Scientist: The target is H-NS/StpA-binding protein 2 from Serratia, and the binder is a 120-residue nanobody.

Target sequence: MTTTLEYLMTFRKCSSLDSLEKVYDKLHYSIDNDTEMGNMYRAADHRRAELVSGKLFDLGKIPKTLWARVL

Starting nanobody: QVQLVESGGGLVQAGGSLRLSCAASGSRYRLNVWGWYRQAPGKQRELVAAISVGANTEYGDFVKGRFTISRGNAKNTVYLQMNSLSVEDTAVYYCAAALRRTRRGGYDYWGQGTQVTVSS

Structure prediction before any mutation:
């Protein structure tokens, strides 16, 4: 089973929102497991927040106030 | 093509509760973020709540913990649980959704709205 951290490391190869969304689209259509899809979703959100802020965060450490800049 | 349809609006007494639903029509679900917005007569449309595909949320300041946005298990729905309603919550409530995050705060699809009326 591919974990949230493993998906995050994949998304961290992306340096822009545009490239991230291309990888996200491929994974969204290829994953056939709800648990792995959820892991991928959480990693994508995490990476979107990192790209918008220009900072890296450990999983679970995204400041709540940052979501106003992402959402 | 994705189309959003809201439901669950209506008339409720102050202090009451309503649950709004929004369903997306289409065979494939690629939506990145969902939002609920509201607009009262003579006022600008304002954010009520947003939820991302990873279940991260944001609420408008006026919500003050009274409302909860959630995604449905059916994967093509989003809900807004509205508790402790007051007359100031009277507005048309709109569902919105975005396919991509390349445009911050932008939504690609909007529903036609559902009326919520809170009587004293």
């Amino acid at each position: 089973m591919t974990t949230t951290l493993e998906y995050l490391m994949t998304f961290r190869k992306c340096s822009s929102l545009d490239s991230l969304e291309k990888v996200y689209d491929k994974l969204h259509y290829s994953i056939d497991n709800d648990t792995e899809m959820g892991n991928m979703y959480r990693a994508a959100d995490h990476r979107r927040a990192e790209l918008v802020s220009g900072k890296l965060f450990d999983l679970g450490k995204i400041p709540k106030t940052l979501w106003a800049r992402v959402l | 093509q994705v189309q959003l349809v809201e439901s669950g609006g209506g008339l409720v007494q102050a202090g009451g509760s309503l649950r709004l639903s929004c369903a997306a029509s289409g065979s494939r679900y690629r939506l990145n973020v969902w939002g609920w917005y509201r607009q009262a007569p003579g006022k600008q449309r304002e954010l009520v709540a947003a939820i991302s595909v990873g279940a991260n949320t944001e609420y408008g300041d006026f919500v003050k913990g009274r409302f909860t946005i959630s995604r449905g298990n059916a994967k093509n729905t989003v809900y807004l649980q509205m508790n402790s309603l007051s007359v100031e919550d009277t507005a048309v409530y709109y569902c919105a959704a975005a396919l991509r995050r390349t445009r911050r705060g932008g939504y690609d699809y909007w529903g036609q709205g559902t009326q919520v009326t809170v009587s004293s």

What does the site look like?

Colleague: It is mostly helical. The target offers acidic D18, E21, D25 and D45, basic R48, aromatic Y24, H28, Y29 and Y41, and a largely hydrophobic end running from W67 to L71. Numbering is sequential along each chain, with no antibody scheme. All structures and outcomes here come from computation, not measurement.

Scientist: The starting nanobody is our first baseline, and swaps always name binder residues. Should Y29Q be avoided?

Colleague: Not necessarily; it's predicted to be neutral, and the baseline stays. In CDR1, binder Y29 makes a backbone hydrogen bond to target H28, whereas glutamine finds no lasting partner. New contacts may compensate: binder V33 meets target L71, and binder R100 forms a salt bridge with target D18.

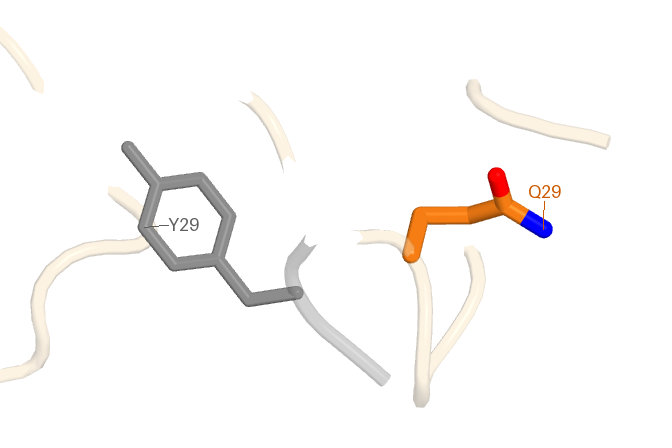
Y29Q, with no target residue near enough to draw; close-ups show old side chains in gray, new ones in orange and target residues in blue. Only one of the repeated predictions is pictured each time, with dashes for its possible hydrogen bonds; some don't hold up in repeat predictions, and the text doesn't count them.

Scientist: What verdict would you give N56W+R101V+R104Y?

Colleague: Very unfavourable; predicted binding goes far down. In CDR2, N56 hydrogen-bonds to target D45 and rests against W67. In CDR3, R101 lies against target R48, V70 and L71 and bonds to the V70 backbone, while R104 grazes target R69. The mutant has no reliable placement. Losing those hydrogen bonds may matter, but no swap can be singled out.

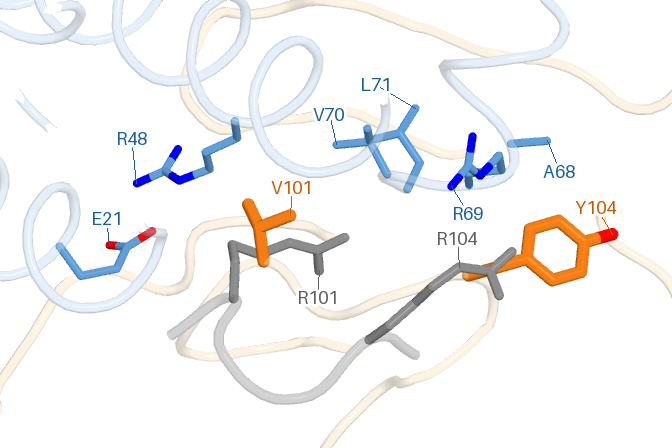
R101V and R104Y, with target E21, R48 and A68 through L71.

Scientist: Describe the change in predicted affinity from S52T+V53L.

Colleague: Predicted affinity falls. In the baseline's CDR2, S52 hydrogen-bonds to target D45 and V53 leans on target Y41. Both swaps keep the general chemistry, yet the mutant's position becomes uncertain, suggesting that this stretch is sensitive to size and branching.

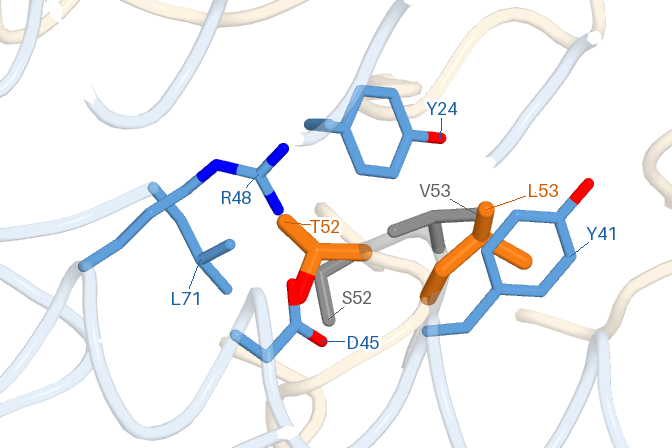
S52T+V53L overlaid on the baseline pose, with target residues including Y41 and D45.

Scientist: Is binding preserved, improved or reduced following A50W+S52T?

Colleague: Greatly reduced, in the prediction. The small A50 in CDR2 touches target L71, near the bond from binder S52 to target D45. No convincing complex emerges for the mutant. Tryptophan may overfill that space, though threonine could share the blame.

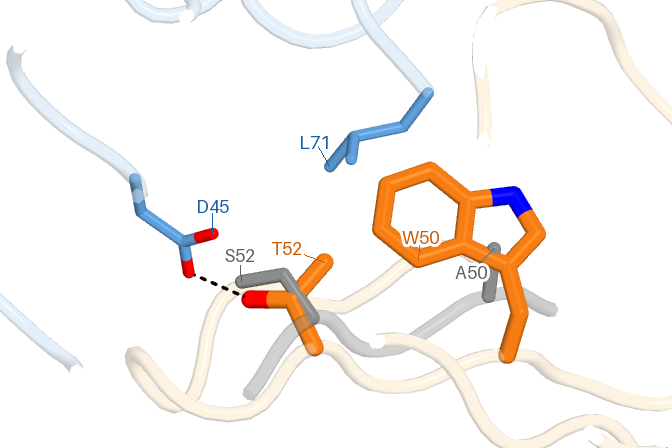
A50W+S52T, with target D45 and L71.

Scientist: Should G54I+G105T be avoided?

Colleague: Yes, predicted binding drops steeply. The backbone of G54 in CDR2 hydrogen-bonds to target D45, while G105 in CDR3 only brushes target L71. The mutant cannot be placed with confidence. Glycine lets a backbone turn tightly and approach closely, so added side chains plausibly obstruct the fit.

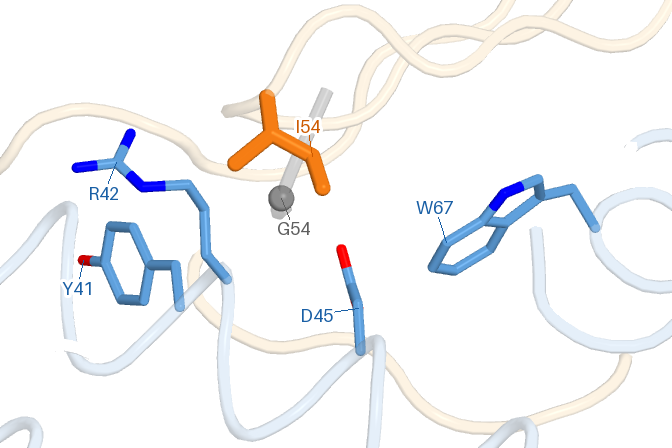
G54I, with target Y41, R42, D45 and W67.

Scientist: What's your verdict on R28Y+A55V+N56F?

Colleague: Unfavourable; computed binding goes down, with no dependable pose. In the baseline, R28 in CDR1 has no regular partner, and A55 in CDR2 just reaches target D45. Phenylalanine cannot reproduce a side-chain hydrogen bond from binder N56 to D45, which is one possible cost among these swaps.

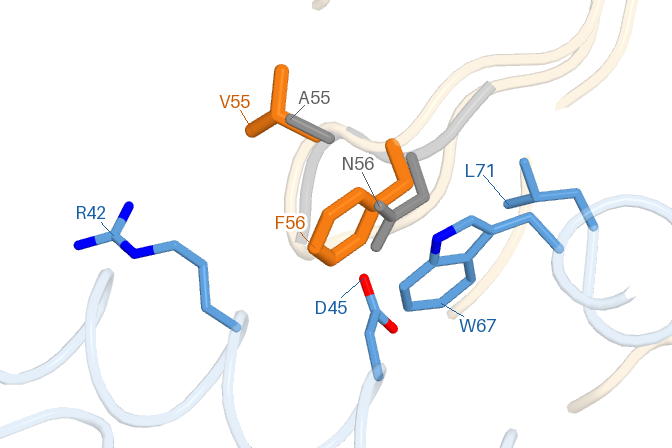
A55V and N56F, with target R42, D45, W67 and L71.

Scientist: How does predicted affinity change with V53I+G54N+R104G?

Colleague: Predicted affinity falls sharply. These swaps alter the residues facing target Y41 and D45 and remove the arginine skimming target R69. The new contacts are unresolved, so crowding in CDR2 is only an inference.

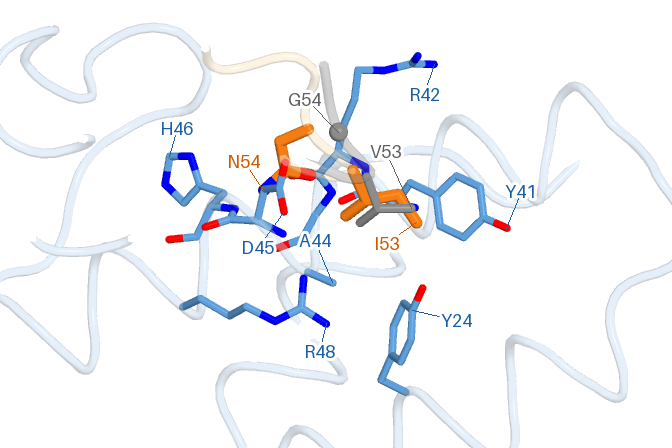
V53I and G54N overlaid on the baseline pose, with target residues including Y41, R42 and D45.

Scientist: Does N32D preserve, improve or reduce binding?

Colleague: It reduces predicted binding. Binder N32, in CDR1, sits at the edge of contact with target E21 and R48. Aspartate has nearly the same shape but a negative charge, which E21 may repel despite the nearby arginine. The mutant's pose is too uncertain to confirm that.

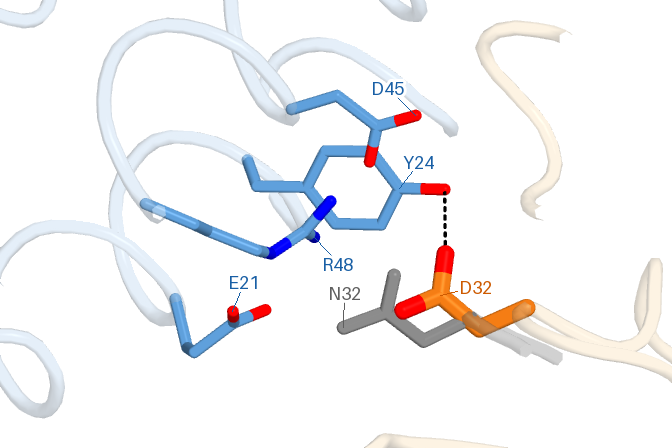
N32D, with target E21, Y24, D45 and R48.

Scientist: Should R30S+E58A be avoided?

Colleague: No, it boosts predicted binding greatly, and this mutant becomes the baseline. In CDR1, R30 has a salt bridge to target D25 and both touches and hydrogen-bonds to target Y29; serine gives all that up. In CDR2, E58 touches only target A68, whereas alanine nestles against W67, A68 and L71. A small nonpolar group probably suits that patch better than a carboxylate, though the two swaps' contributions aren't separated.

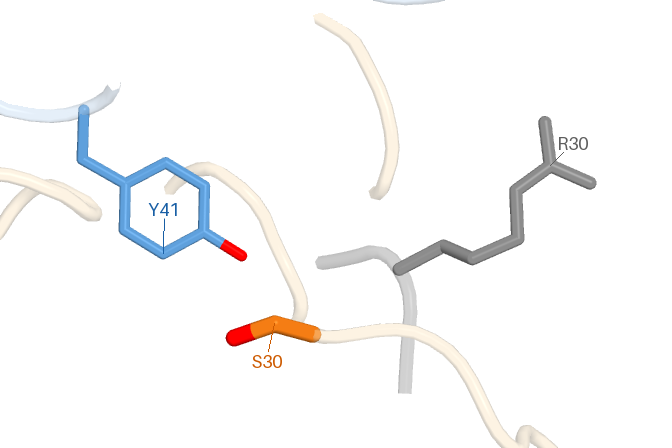
R30S, with target Y41.

Scientist: What verdict does N32P+G54S+T102S get?

Colleague: Unfavourable; modelled binding goes down. Binder position 32 trades a hydrogen bond to target R48 for contact with Y41, and position 54 trades its bond to target D45 for contact with R42. In CDR3, position 102 loses its faint touch on target L17 and D18.

The nanobody shifts, bringing its Y29 against target D32, N33 and D34, while its R104 leaves target R69. Binder S52 and N56 also lose their bonds to D45, and that disruption probably outweighs the gains.

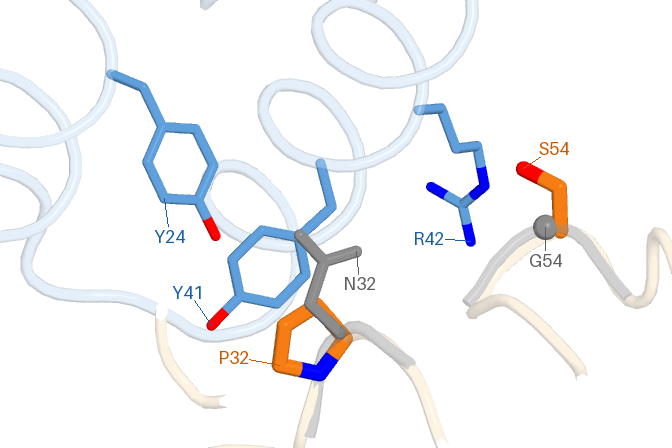
N32P and G54S, with target Y24, Y41 and R42.

Scientist: Describe what G54Q does to predicted affinity.

Colleague: Predicted affinity falls a long way, and no trustworthy pose remains. This swap stands alone, so position 54 itself matters. Its backbone bond to target D45 likely depends on a close approach or a turn that glycine permits.

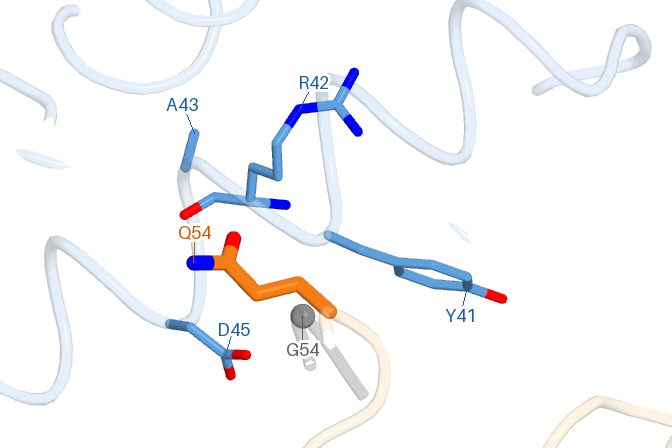
G54Q, with target Y41, R42, A43 and D45.

Scientist: Is binding preserved, improved or reduced with S30P?

Colleague: Improved, by prediction, so proline joins the baseline. Serine has no consistent target contact here, while the proline ring settles against target Y41. Proline often pairs well with aromatic rings, and its restricted backbone may also steady CDR1.

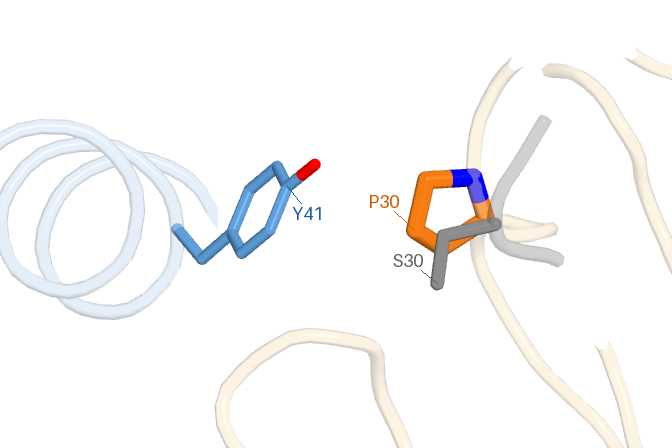
S30P, with target Y41.

Scientist: Should we avoid P30L?

Colleague: Yes, expected binding drops. Leucine still reaches target Y41, but neighbouring binder Y29 loses its contact with target H28. That suggests proline helps shape the loop in a way that another hydrophobic side chain doesn't replace.

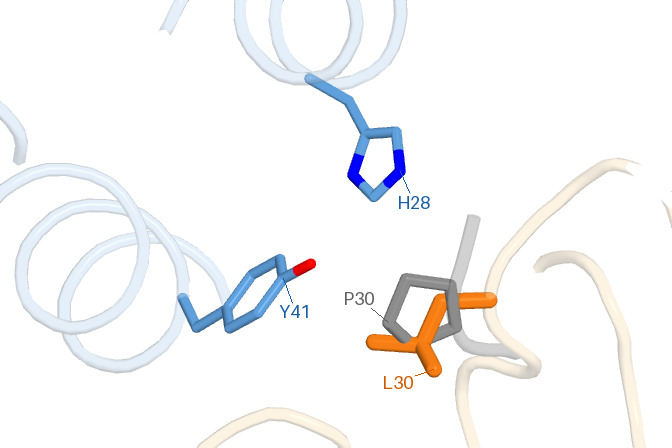
P30L, with target H28 and Y41.

Scientist: How would you judge Y29N+A50F?

Colleague: Strongly unfavourable; predicted binding goes far down. The swaps remove the tyrosine lying against target H28 and put a large ring where alanine meets target L71. The resulting arrangement is unclear. As with the mutant carrying A50W, bulk is a suspect, but both swaps may contribute.

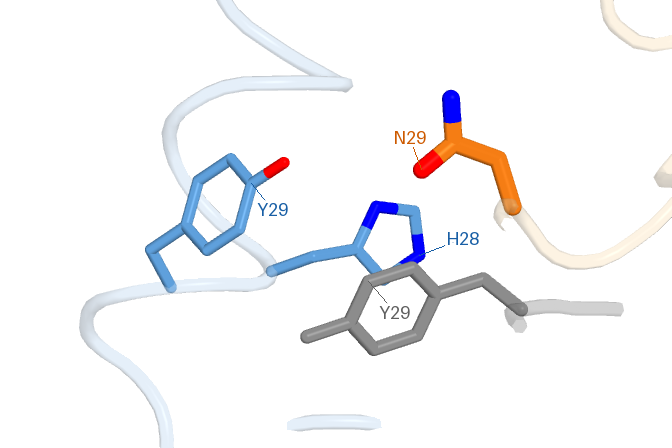
Y29N overlaid on the baseline pose, with target H28 and Y29.

Scientist: What happens to predicted affinity with A50M?

Colleague: Predicted affinity falls heavily. Methionine still touches target L71, but the nanobody moves. Binder P30 gains contacts with target D34 and M37 and a backbone bond to Y41. Meanwhile binder N32 loses its hydrogen bond to target R48, and binder S52 and G54 lose theirs to target D45. The longer side chain appears to lever CDR2 out of place.

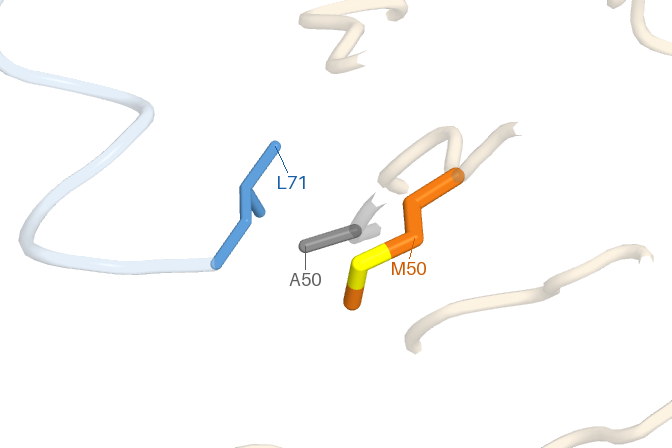
A50M, with target L71.

Scientist: Does S52R leave binding preserved, improved or reduced?

Colleague: Much reduced, as modelled, with no credible pose. Arginine might seem a natural partner for target D45, but serine already hydrogen-bonds to it from close range. There is probably too little room for a larger residue, which also fits the mutants containing S52T.

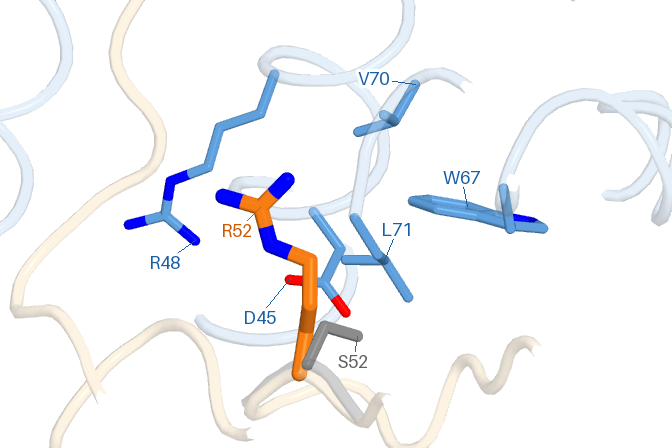
S52R overlaid on the baseline pose, with target D45, R48, W67, V70 and L71.

Scientist: Should P30K+V53K be avoided?

Colleague: Yes, predicted binding drops. Both original residues contact target Y41. Binder K53 still does, but K30 only grazes target Y29. Binder N32 switches its hydrogen bond from target R48 to Y24, and binder R104 lets go of target R69, although binder A58 gains contact with target W67. Flexible, charged side chains seem less suited to the Y41 surface than compact nonpolar ones.

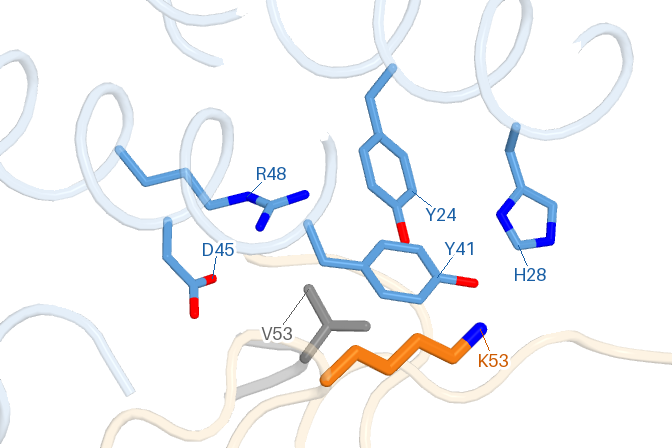
V53K, with target Y24, H28, Y41, D45 and R48.

Scientist: What verdict would you give Y29G+G54H+R103W?

Colleague: Very unfavourable; computed binding plunges, and the mutant finds no well-defined position. In the baseline, Y29 meets target H28, G54 bonds to target D45, and R103 in CDR3 brushes target L17. Given G54Q, replacing that glycine could be enough, though the other swaps may add to the loss.

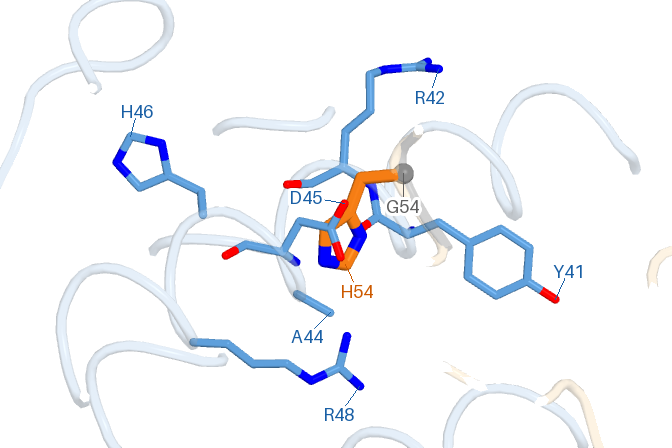
G54H overlaid on the baseline pose, with target residues including Y41, R42 and D45.

Scientist: Describe the change in predicted affinity from N32P+W34M+R101I.

Colleague: Predicted affinity rises, and this mutant becomes the baseline. Binder N32 hydrogen-bonds to target E21 and R48, whereas proline rests against R48. Position 34, also in CDR1, has no stable target contact either way. Binder R101 has a backbone bond to target E21 and touches R48, whereas isoleucine fits against target R48, V52, V70 and L71.

Elsewhere, binder R28 gains a salt bridge to target D25 and a backbone bond to target Y29, and binder Y29 meets target Y24. Binder R100 loses its contact with target E21 and its salt bridge to D25, and binder R104 loses its bond to the target R69 backbone. Better hydrophobic packing may explain the gain, but the credit belongs to the combination, especially as N32P also appears in a mutant that fares worse.

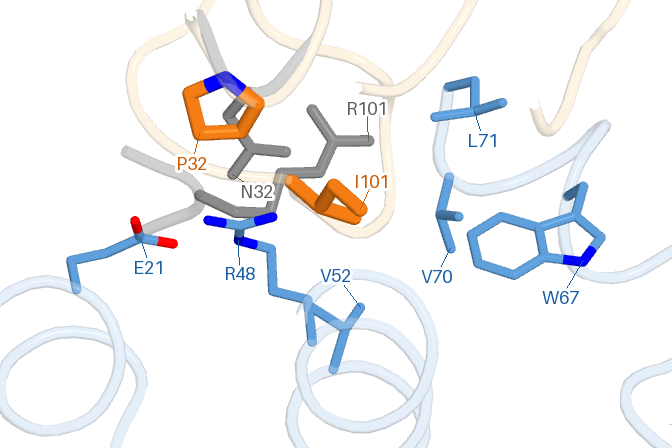
N32P and R101I, with target E21, R48, V52, W67, V70 and L71.

Scientist: Which design comes out best overall?

Colleague: The one carrying R30P+N32P+W34M+E58A+R101I relative to the start. Its predicted binding is far better, and its interface is modelled with confidence.

Final nanobody: QVQLVESGGGLVQAGGSLRLSCAASGSRYPLPVMGWYRQAPGKQRELVAAISVGANTAYGDFVKGRFTISRGNAKNTVYLQMNSLSVEDTAVYYCAAALRITRRGGYDYWGQGTQVTVSS

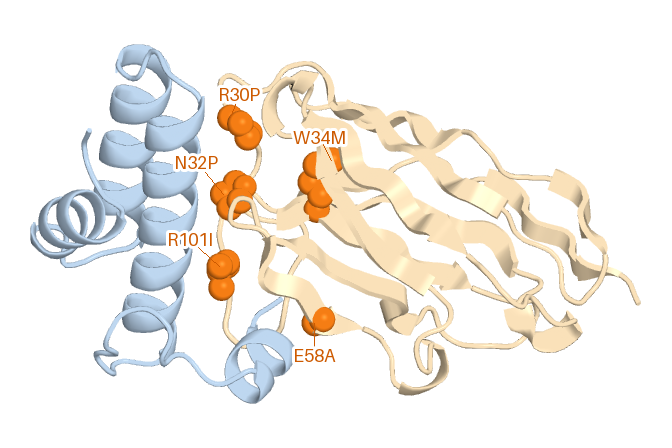
The final complex, with the target pale blue, the binder pale orange and side chains that differ from the start as orange spheres.

Scientist: So what does this target want from a binder?

Colleague: The predictions favour a compact CDR2 around target D45, with hydrogen bonds from small polar S52 and N56 and from the backbone of G54. Around that, they favour closely fitting nonpolar side chains. Binder V33, A50 and A58 meet target L71, binder P30 and V53 meet target Y41, and binder P32 and I101 meet target R48, with I101 extending to target V52, V70 and L71.

At the edges, binder R28 and R100 pair with target D25 and D18, respectively. Binder Y29 lies against target Y24, D25 and H28, although glutamine is tolerated there in the starting design. Support for binder P32, A58 and I101 comes only from combined swaps.

The clearest things the predictions disfavour in the binder are enlarging A50 or S52 and replacing G54. They also argue against aspartate at 32, leucine in place of P30 and, less directly, aromatic rings at 56 or larger residues at 53. In these models, new contacts elsewhere don't make up for losing the hydrogen bonds to target D45.